A nanobody against a putative methyltransferase from Bacillota

The target is a putative 5-methyltetrahydrofolate--homocysteine methyltransferase from Bacillota, possibly a single domain of it: MLCLLHHIPTEETIRYALGCAVPKPVDPQWLSKAQTAQQQVLQSSQPRFCWRVFPSAPLLEQLLTGQDIRSHLSGCTDCILLAATLGAQVDALIRRAQVRDMEQALWLDAAASAAIEEVCDTAQRQIAEQLGQSLTHRFSCGYGDLPLSIQPQLCTLLDSAKSIGLSVSHSSMLTPVKSVTAILGILPAGTVASAPKPCTICHLKENCVLRRKGVFCGKSTD

The starting binder is a nanobody, numbered sequentially along its chain: QVQLVESGGALVQPGGSLRLSCAASGFTLSDKYVRWYRQAPGKEREWVAGMHLKYSLISYEDSVKGRFTISRDDARNTVYLQMNSLKPEDTAVYYCNVIGDRQYWGQGTQVTVSS

Every structure and binding outcome described here is a computational prediction, not a measurement.

The first design makes the substitution L57->Y in the binder's CDR2, and it is a poorer predicted binder than the starting sequence. The leucine lies against target F54, P55 and P58, a nonpolar patch where a strand leads into a helix. Tyrosine keeps F54 and P58 and reaches along the helix to L59 and Q62, but gives up P55. The longer reach apparently does not make up for the leucine's fit. The starting sequence remains the incumbent, the best design so far, on which each new one is built.

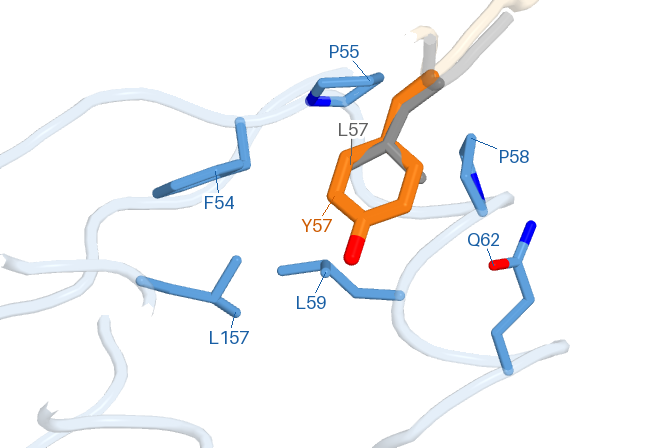
L57->Y near target F54, P55, P58, L59 and Q62, with the old side chain gray, the new one orange and the target's residues blue. Here and below, any dashes link polar atoms that lie close in one sampled model; the text goes by what most predictions agree on, which may be fewer bonds.

Y33->S, in CDR1, scores far below the incumbent. Binder Y33 rests on target V53, F54, P55 and D78 and forms a hydrogen bond with D78. With serine there, the nanobody can no longer be placed on the target with confidence. Serine retains a hydroxyl, but is probably too short to reach the aspartate or cover the nonpolar strand.

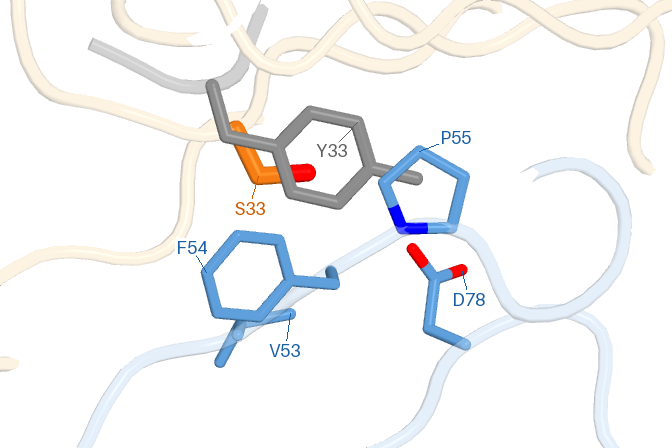
Y33->S beside target V53, F54, P55 and D78.

L57->T is expected to reduce affinity sharply. No reliable complex emerges, so the new contacts are unknown. Threonine is shorter and more polar than leucine, and it plausibly cannot span target F54, P55 and P58 in the same way.

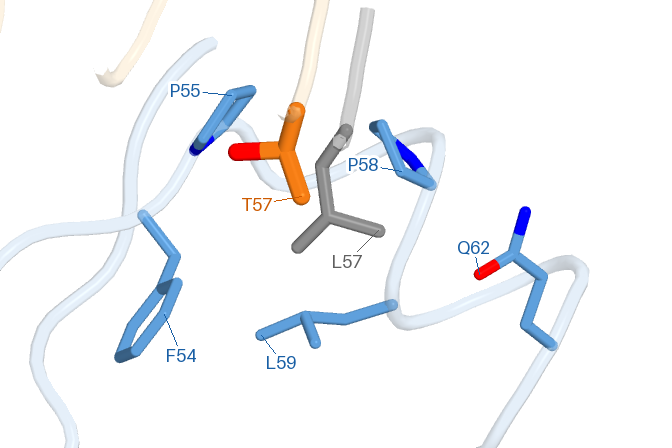
L57->T with target F54, P55, P58, L59 and Q62.

In CDR3, G100->P gives a much poorer predicted binder. The glycine only grazes target W51 and Q130, yet the proline variant has no dependable binding mode. Such slight contacts do not explain the loss. Glycine permits backbone angles that proline forbids, so the substitution may distort the loop. That would matter because the flanking binder residues both engage the target: I99 lies against V53 and L131, and D101 forms a backbone hydrogen bond to Q130.

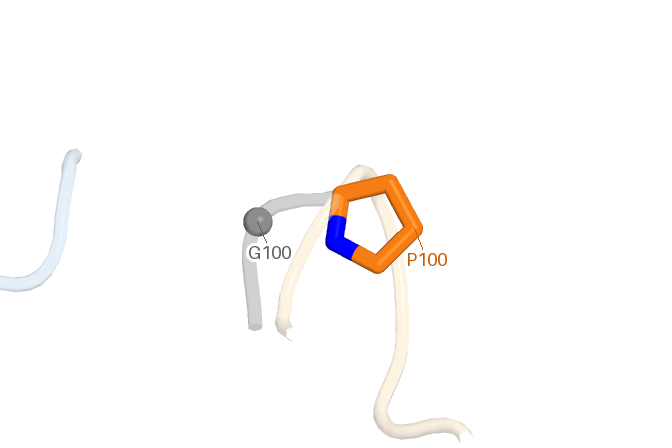
G100->P, with no target residue close enough to be drawn.

The design carrying L57->E scores far below the incumbent. Its position on the target is uncertain, but the likely difficulty is a carboxylate facing F54, P55 and P58, whose side chains cannot compensate a charge shielded from water. Among the residues tried here, a large aromatic costs less than a small polar or an acidic one, which suggests a need for nonpolar bulk that leucine meets best.

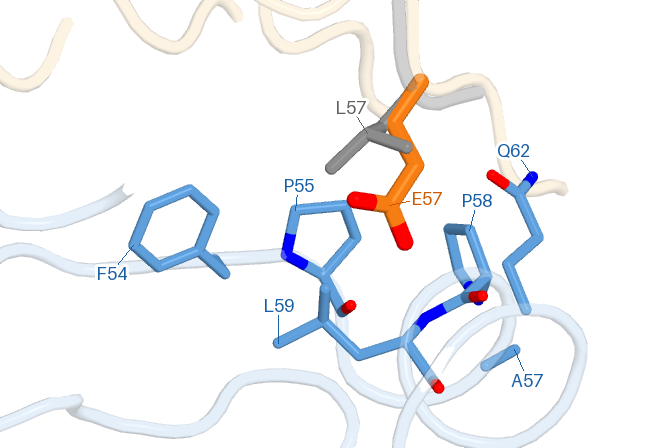
L57->E, laid onto the earlier design's pose, near target F54, P55, A57, P58, L59 and Q62.

Y55->V, in CDR2, is expected to reduce affinity. The tyrosine packs against target F54 and L157 while forming hydrogen bonds to R52 and to the backbone of L157. Valine still touches F54 and L157, but its side chain has no polar group, and the hydrogen bonds disappear. The packing seems enough to preserve the complex, with the tyrosine's greater size and hydroxyl adding to its predicted strength.

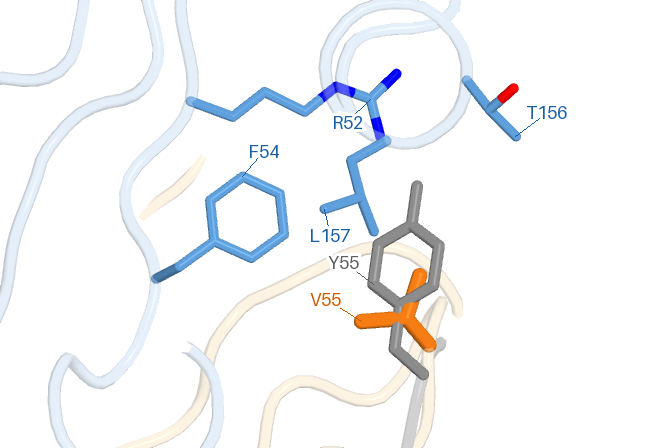
Y55->V among target R52, F54, T156 and L157.

Combining Y55->G + D101->S, in CDR2 and CDR3, yields a far poorer predicted binder. The model finds no convincing arrangement for the pair of proteins. Glycine removes even the packing on target F54 and L157 that valine preserved. Binder D101 bonds to target Q130 through its backbone, which serine could in principle also do. This makes the lost tyrosine the likelier cause, although the effects cannot be separated.

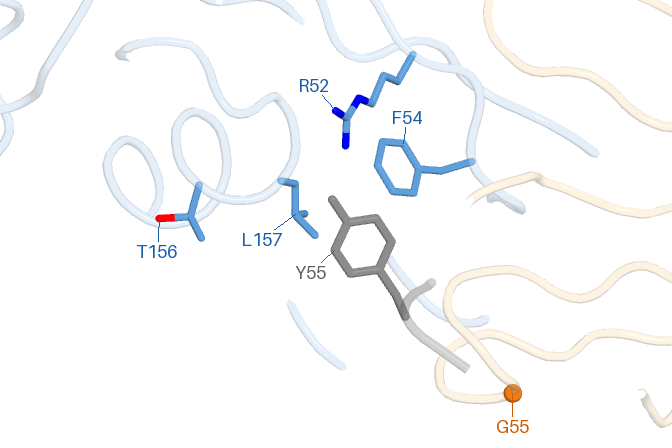
Y55->G, laid onto the earlier design's pose, with target R52, F54, T156 and L157.

With G100->H, the design scores far below the incumbent. Where glycine brushed target W51 and Q130, histidine makes no consistent contact. Binder Q103 gains a hydrogen bond to the backbone of target L131, but that does not rescue the design. Since both proline and histidine do badly, the loop may need glycine's small size or backbone freedom, though the contacts do not settle the matter.

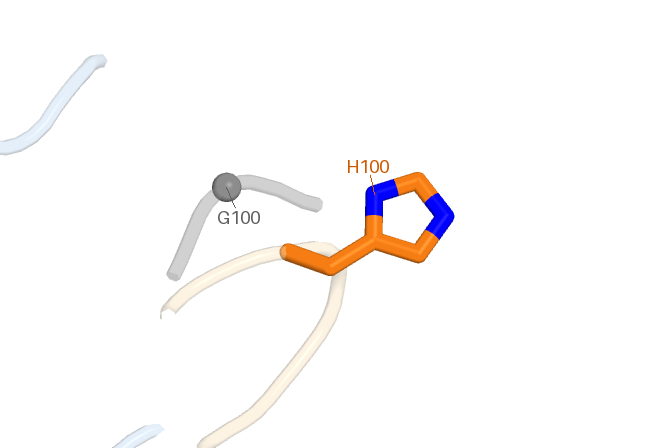
G100->H, with no target residue near enough to appear.

Y33->W is expected to reduce affinity greatly, and the complex becomes uncertain. Tryptophan is aromatic like tyrosine, but its fused rings are broader and its hydrogen bond donor sits elsewhere. It may fit poorly against target V53, F54, P55 and D78. More nonpolar surface is not in itself an advantage here.

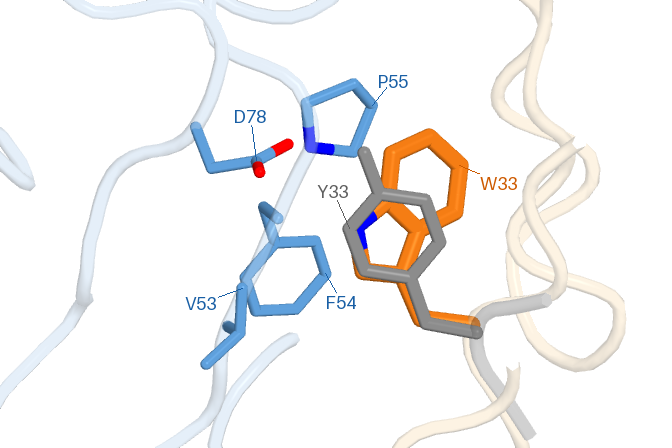
Y33->W against target V53, F54, P55 and D78.

The CDR3 substitution I99->T makes a much poorer predicted binder. Isoleucine contacts target V53, on the strand, and L131, on a helix, whereas the threonine variant has no trustworthy pose. Both side chains branch at the beta carbon, so the loss probably reflects threonine's shorter reach and the hydroxyl it brings to a hydrocarbon surface.

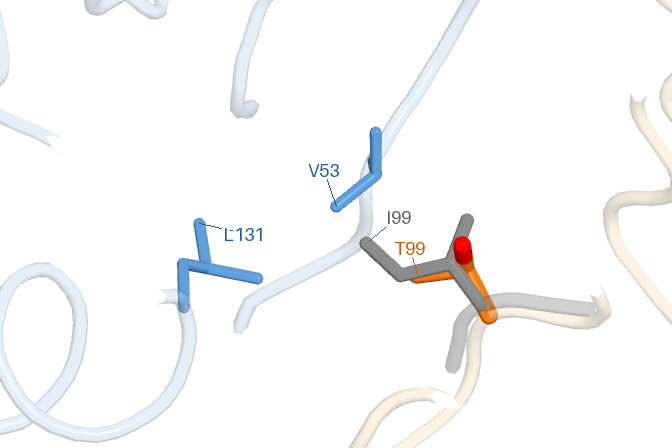
I99->T, laid onto the earlier design's pose, beside target V53 and L131.

Y33->I scores far below the incumbent, with no well-defined complex. Isoleucine is hydrophobic, as would suit target V53, F54 and P55, but it branches close to the backbone and cannot reproduce the tyrosine's hydrogen bond to D78. Its shape, the missing bond or both could be responsible.

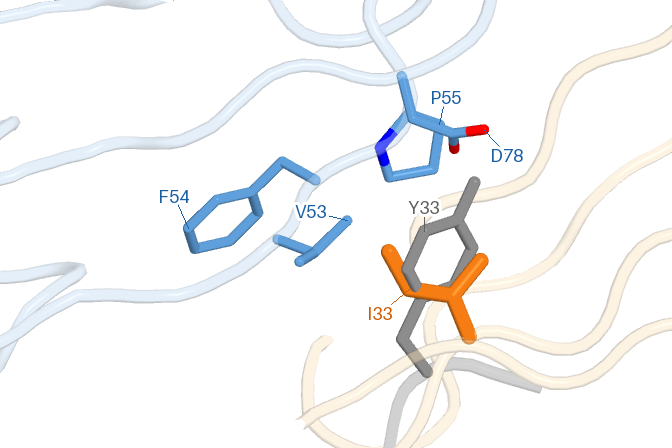
Y33->I next to target V53, F54, P55 and D78.

The pair R35->Y + R102->K, in CDR1 and CDR3, is expected to reduce affinity substantially. Binder R35 forms a salt bridge with target D78, while binder R102 only skims target Q130. The variant cannot be positioned reliably. Lysine is a conservative replacement at a marginal contact, so suspicion falls on the bulky tyrosine, which may be unable to make a suitable polar contact with D78. Neither substitution is tested alone.

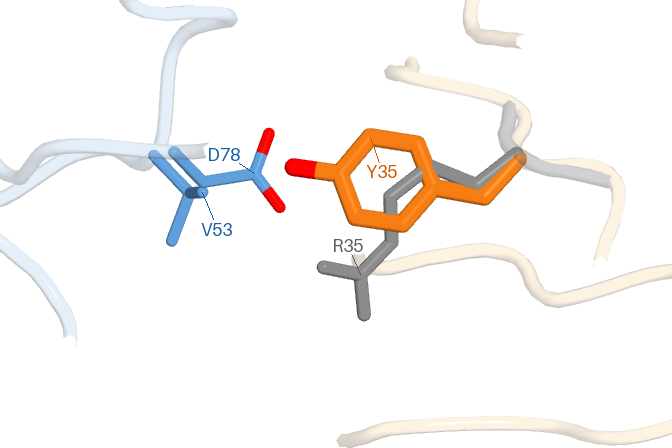
R35->Y, laid onto the earlier design's pose, near target V53 and D78.

Y33->L + R35->H, both in CDR1, gives a better predicted binder than the incumbent. Leucine covers the same target residues as the tyrosine, V53, F54, P55 and D78, without the hydrogen bond. Histidine replaces the salt bridge to D78 with a hydrogen bond and also packs against that residue. Elsewhere, binder H52 gains a hydrogen bond to the backbone of target V53 and a contact with P55, and binder Q103 bonds to the backbone of target L131.

The smaller side chains may let the nanobody settle more closely on the strand while D78 keeps a polar partner. Neither the tyrosine's hydrogen bond nor the salt bridge is therefore indispensable. Leucine might differ from isoleucine because it branches farther from the backbone, or because it has histidine beside it, so the credit belongs to the pair. Both substitutions are carried forward in the new incumbent.

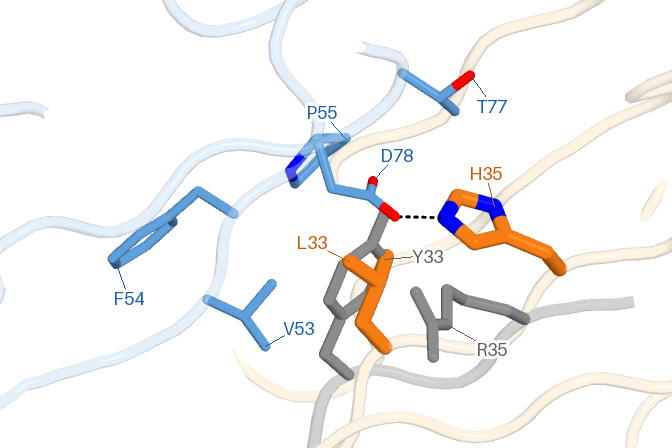
Y33->L + R35->H with target V53, F54, P55, T77 and D78.

On this background, H52->E in CDR2 is expected to enhance affinity. The histidine packs against target F54 and P55 and bonds to the backbone of V53. Glutamate keeps only the P55 contact from that set, but forms a salt bridge with target R52. The surroundings adjust: binder D31 makes a backbone hydrogen bond to that arginine, binder K54 packs against it, and binder Y55 loses its hydrogen bond to it. Binder L57 also lies against target F54.

Charge complementarity is the likely explanation. From the start, binder K54 has held a positive charge near target R52, and an acid between or beside them could ease the repulsion. Glutamate has an oppositely charged partner here, which the nonpolar patch at position 57 does not offer. This design becomes the incumbent.

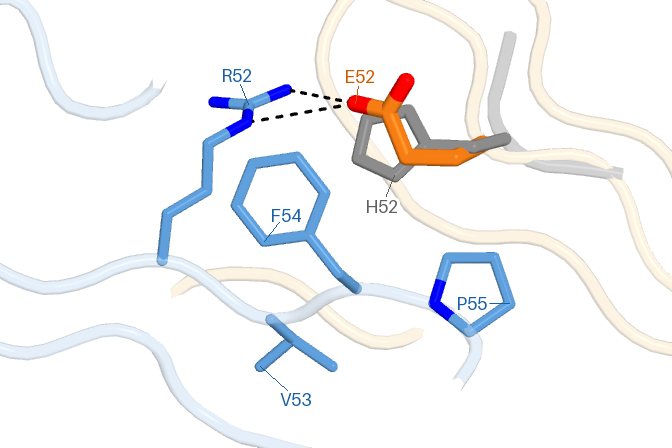
H52->E beside target R52, V53, F54 and P55.

The CDR2 combination E52->Q + S59->E scores far below the new incumbent, and no credible pose remains. Glutamine has nearly the shape of glutamate but lacks the charge for a salt bridge with target R52. At binder position 59, a small serine resting on target P58 gives way to a longer, charged side chain. Either change could be harmful, so this design does not establish the value of the salt bridge alone.

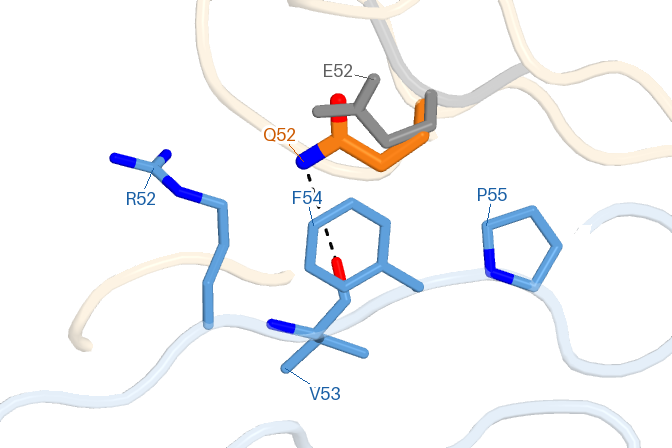
E52->Q with target R52, V53, F54 and P55.

S59->R, made by itself, is a much poorer predicted binder. The arginine keeps the serine's contact with target P58 and adds one with A57, so the loss is not explained by missing contacts. It gains no salt bridge, however, and a long, charged side chain may be costly to hold against alanine and proline. The same reasoning could apply to glutamate in the preceding design.

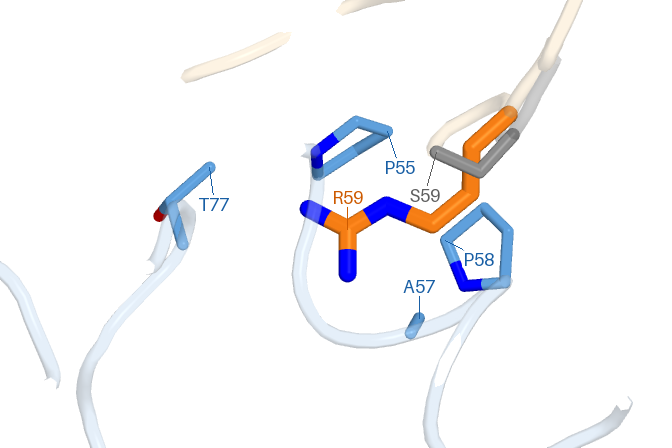
S59->R near target P55, A57, P58 and T77.

I58->W + I99->A, in CDR2 and CDR3, is expected to reduce affinity severely. In the incumbent, binder I58 hardly reaches target P58, and binder I99 packs against target V53. The variant has no reliably modelled complex. Alanine probably falls short of V53, in keeping with the earlier result for threonine, but the large tryptophan could also disturb CDR2, and their contributions remain unresolved.

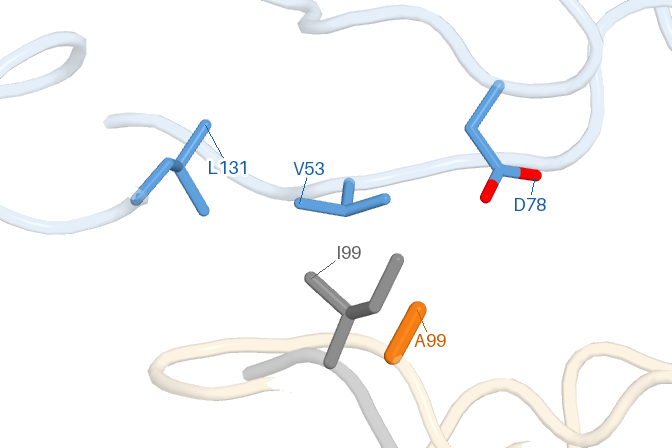
I99->A with target V53, D78 and L131.

The best design overall carries Y33->L + R35->H + H52->E. It is a far better predicted binder than the starting nanobody, and its interface is modelled with confidence. Its sequence is: QVQLVESGGALVQPGGSLRLSCAASGFTLSDKLVHWYRQAPGKEREWVAGMELKYSLISYEDSVKGRFTISRDDARNTVYLQMNSLKPEDTAVYYCNVIGDRQYWGQGTQVTVSS

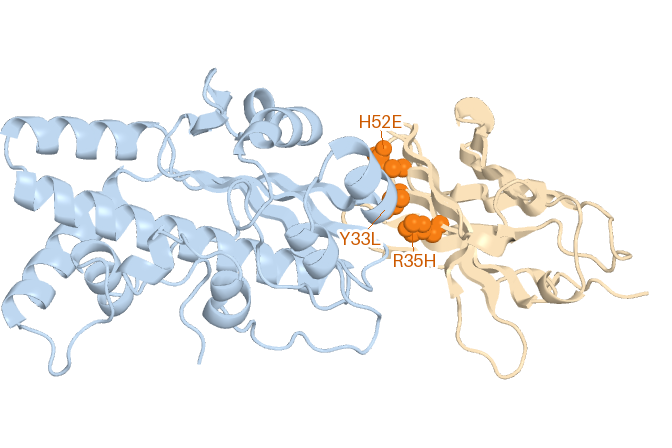
The whole final complex, with the target pale blue, the binder pale orange and the side chains that differ from the start shown as orange spheres.

The predictions favor a binder that covers the target's V53, F54, P55 and P58 with well-fitted nonpolar side chains. Leucine at binder positions 33 and 57 and isoleucine at 99 serve this purpose, while Y55 packs against target F54 and L157 and bonds to the latter's backbone. The charged residues bordering this surface call for polar partners: histidine at binder position 35, introduced together with L33, for target D78, and glutamate at 52 for target R52. At the edges, binder W47 rests on target T77, D101 bonds through its backbone to Q130, and Q103 bonds to Q133 and the backbone of L131, although none of these binder residues is varied alone.

The predictions also favor keeping glycine at binder position 100 and a small residue, serine, at 59. They disfavor shortening the side chains at 55 and 99, putting polar or charged groups at 57, and placing long, charged side chains against target P58. Position 33 is sensitive to more than hydrophobicity, with serine, isoleucine and tryptophan all faring badly beside the original R35. Across this surface, fit and a suitable partner for each charge appear to matter more than added bulk.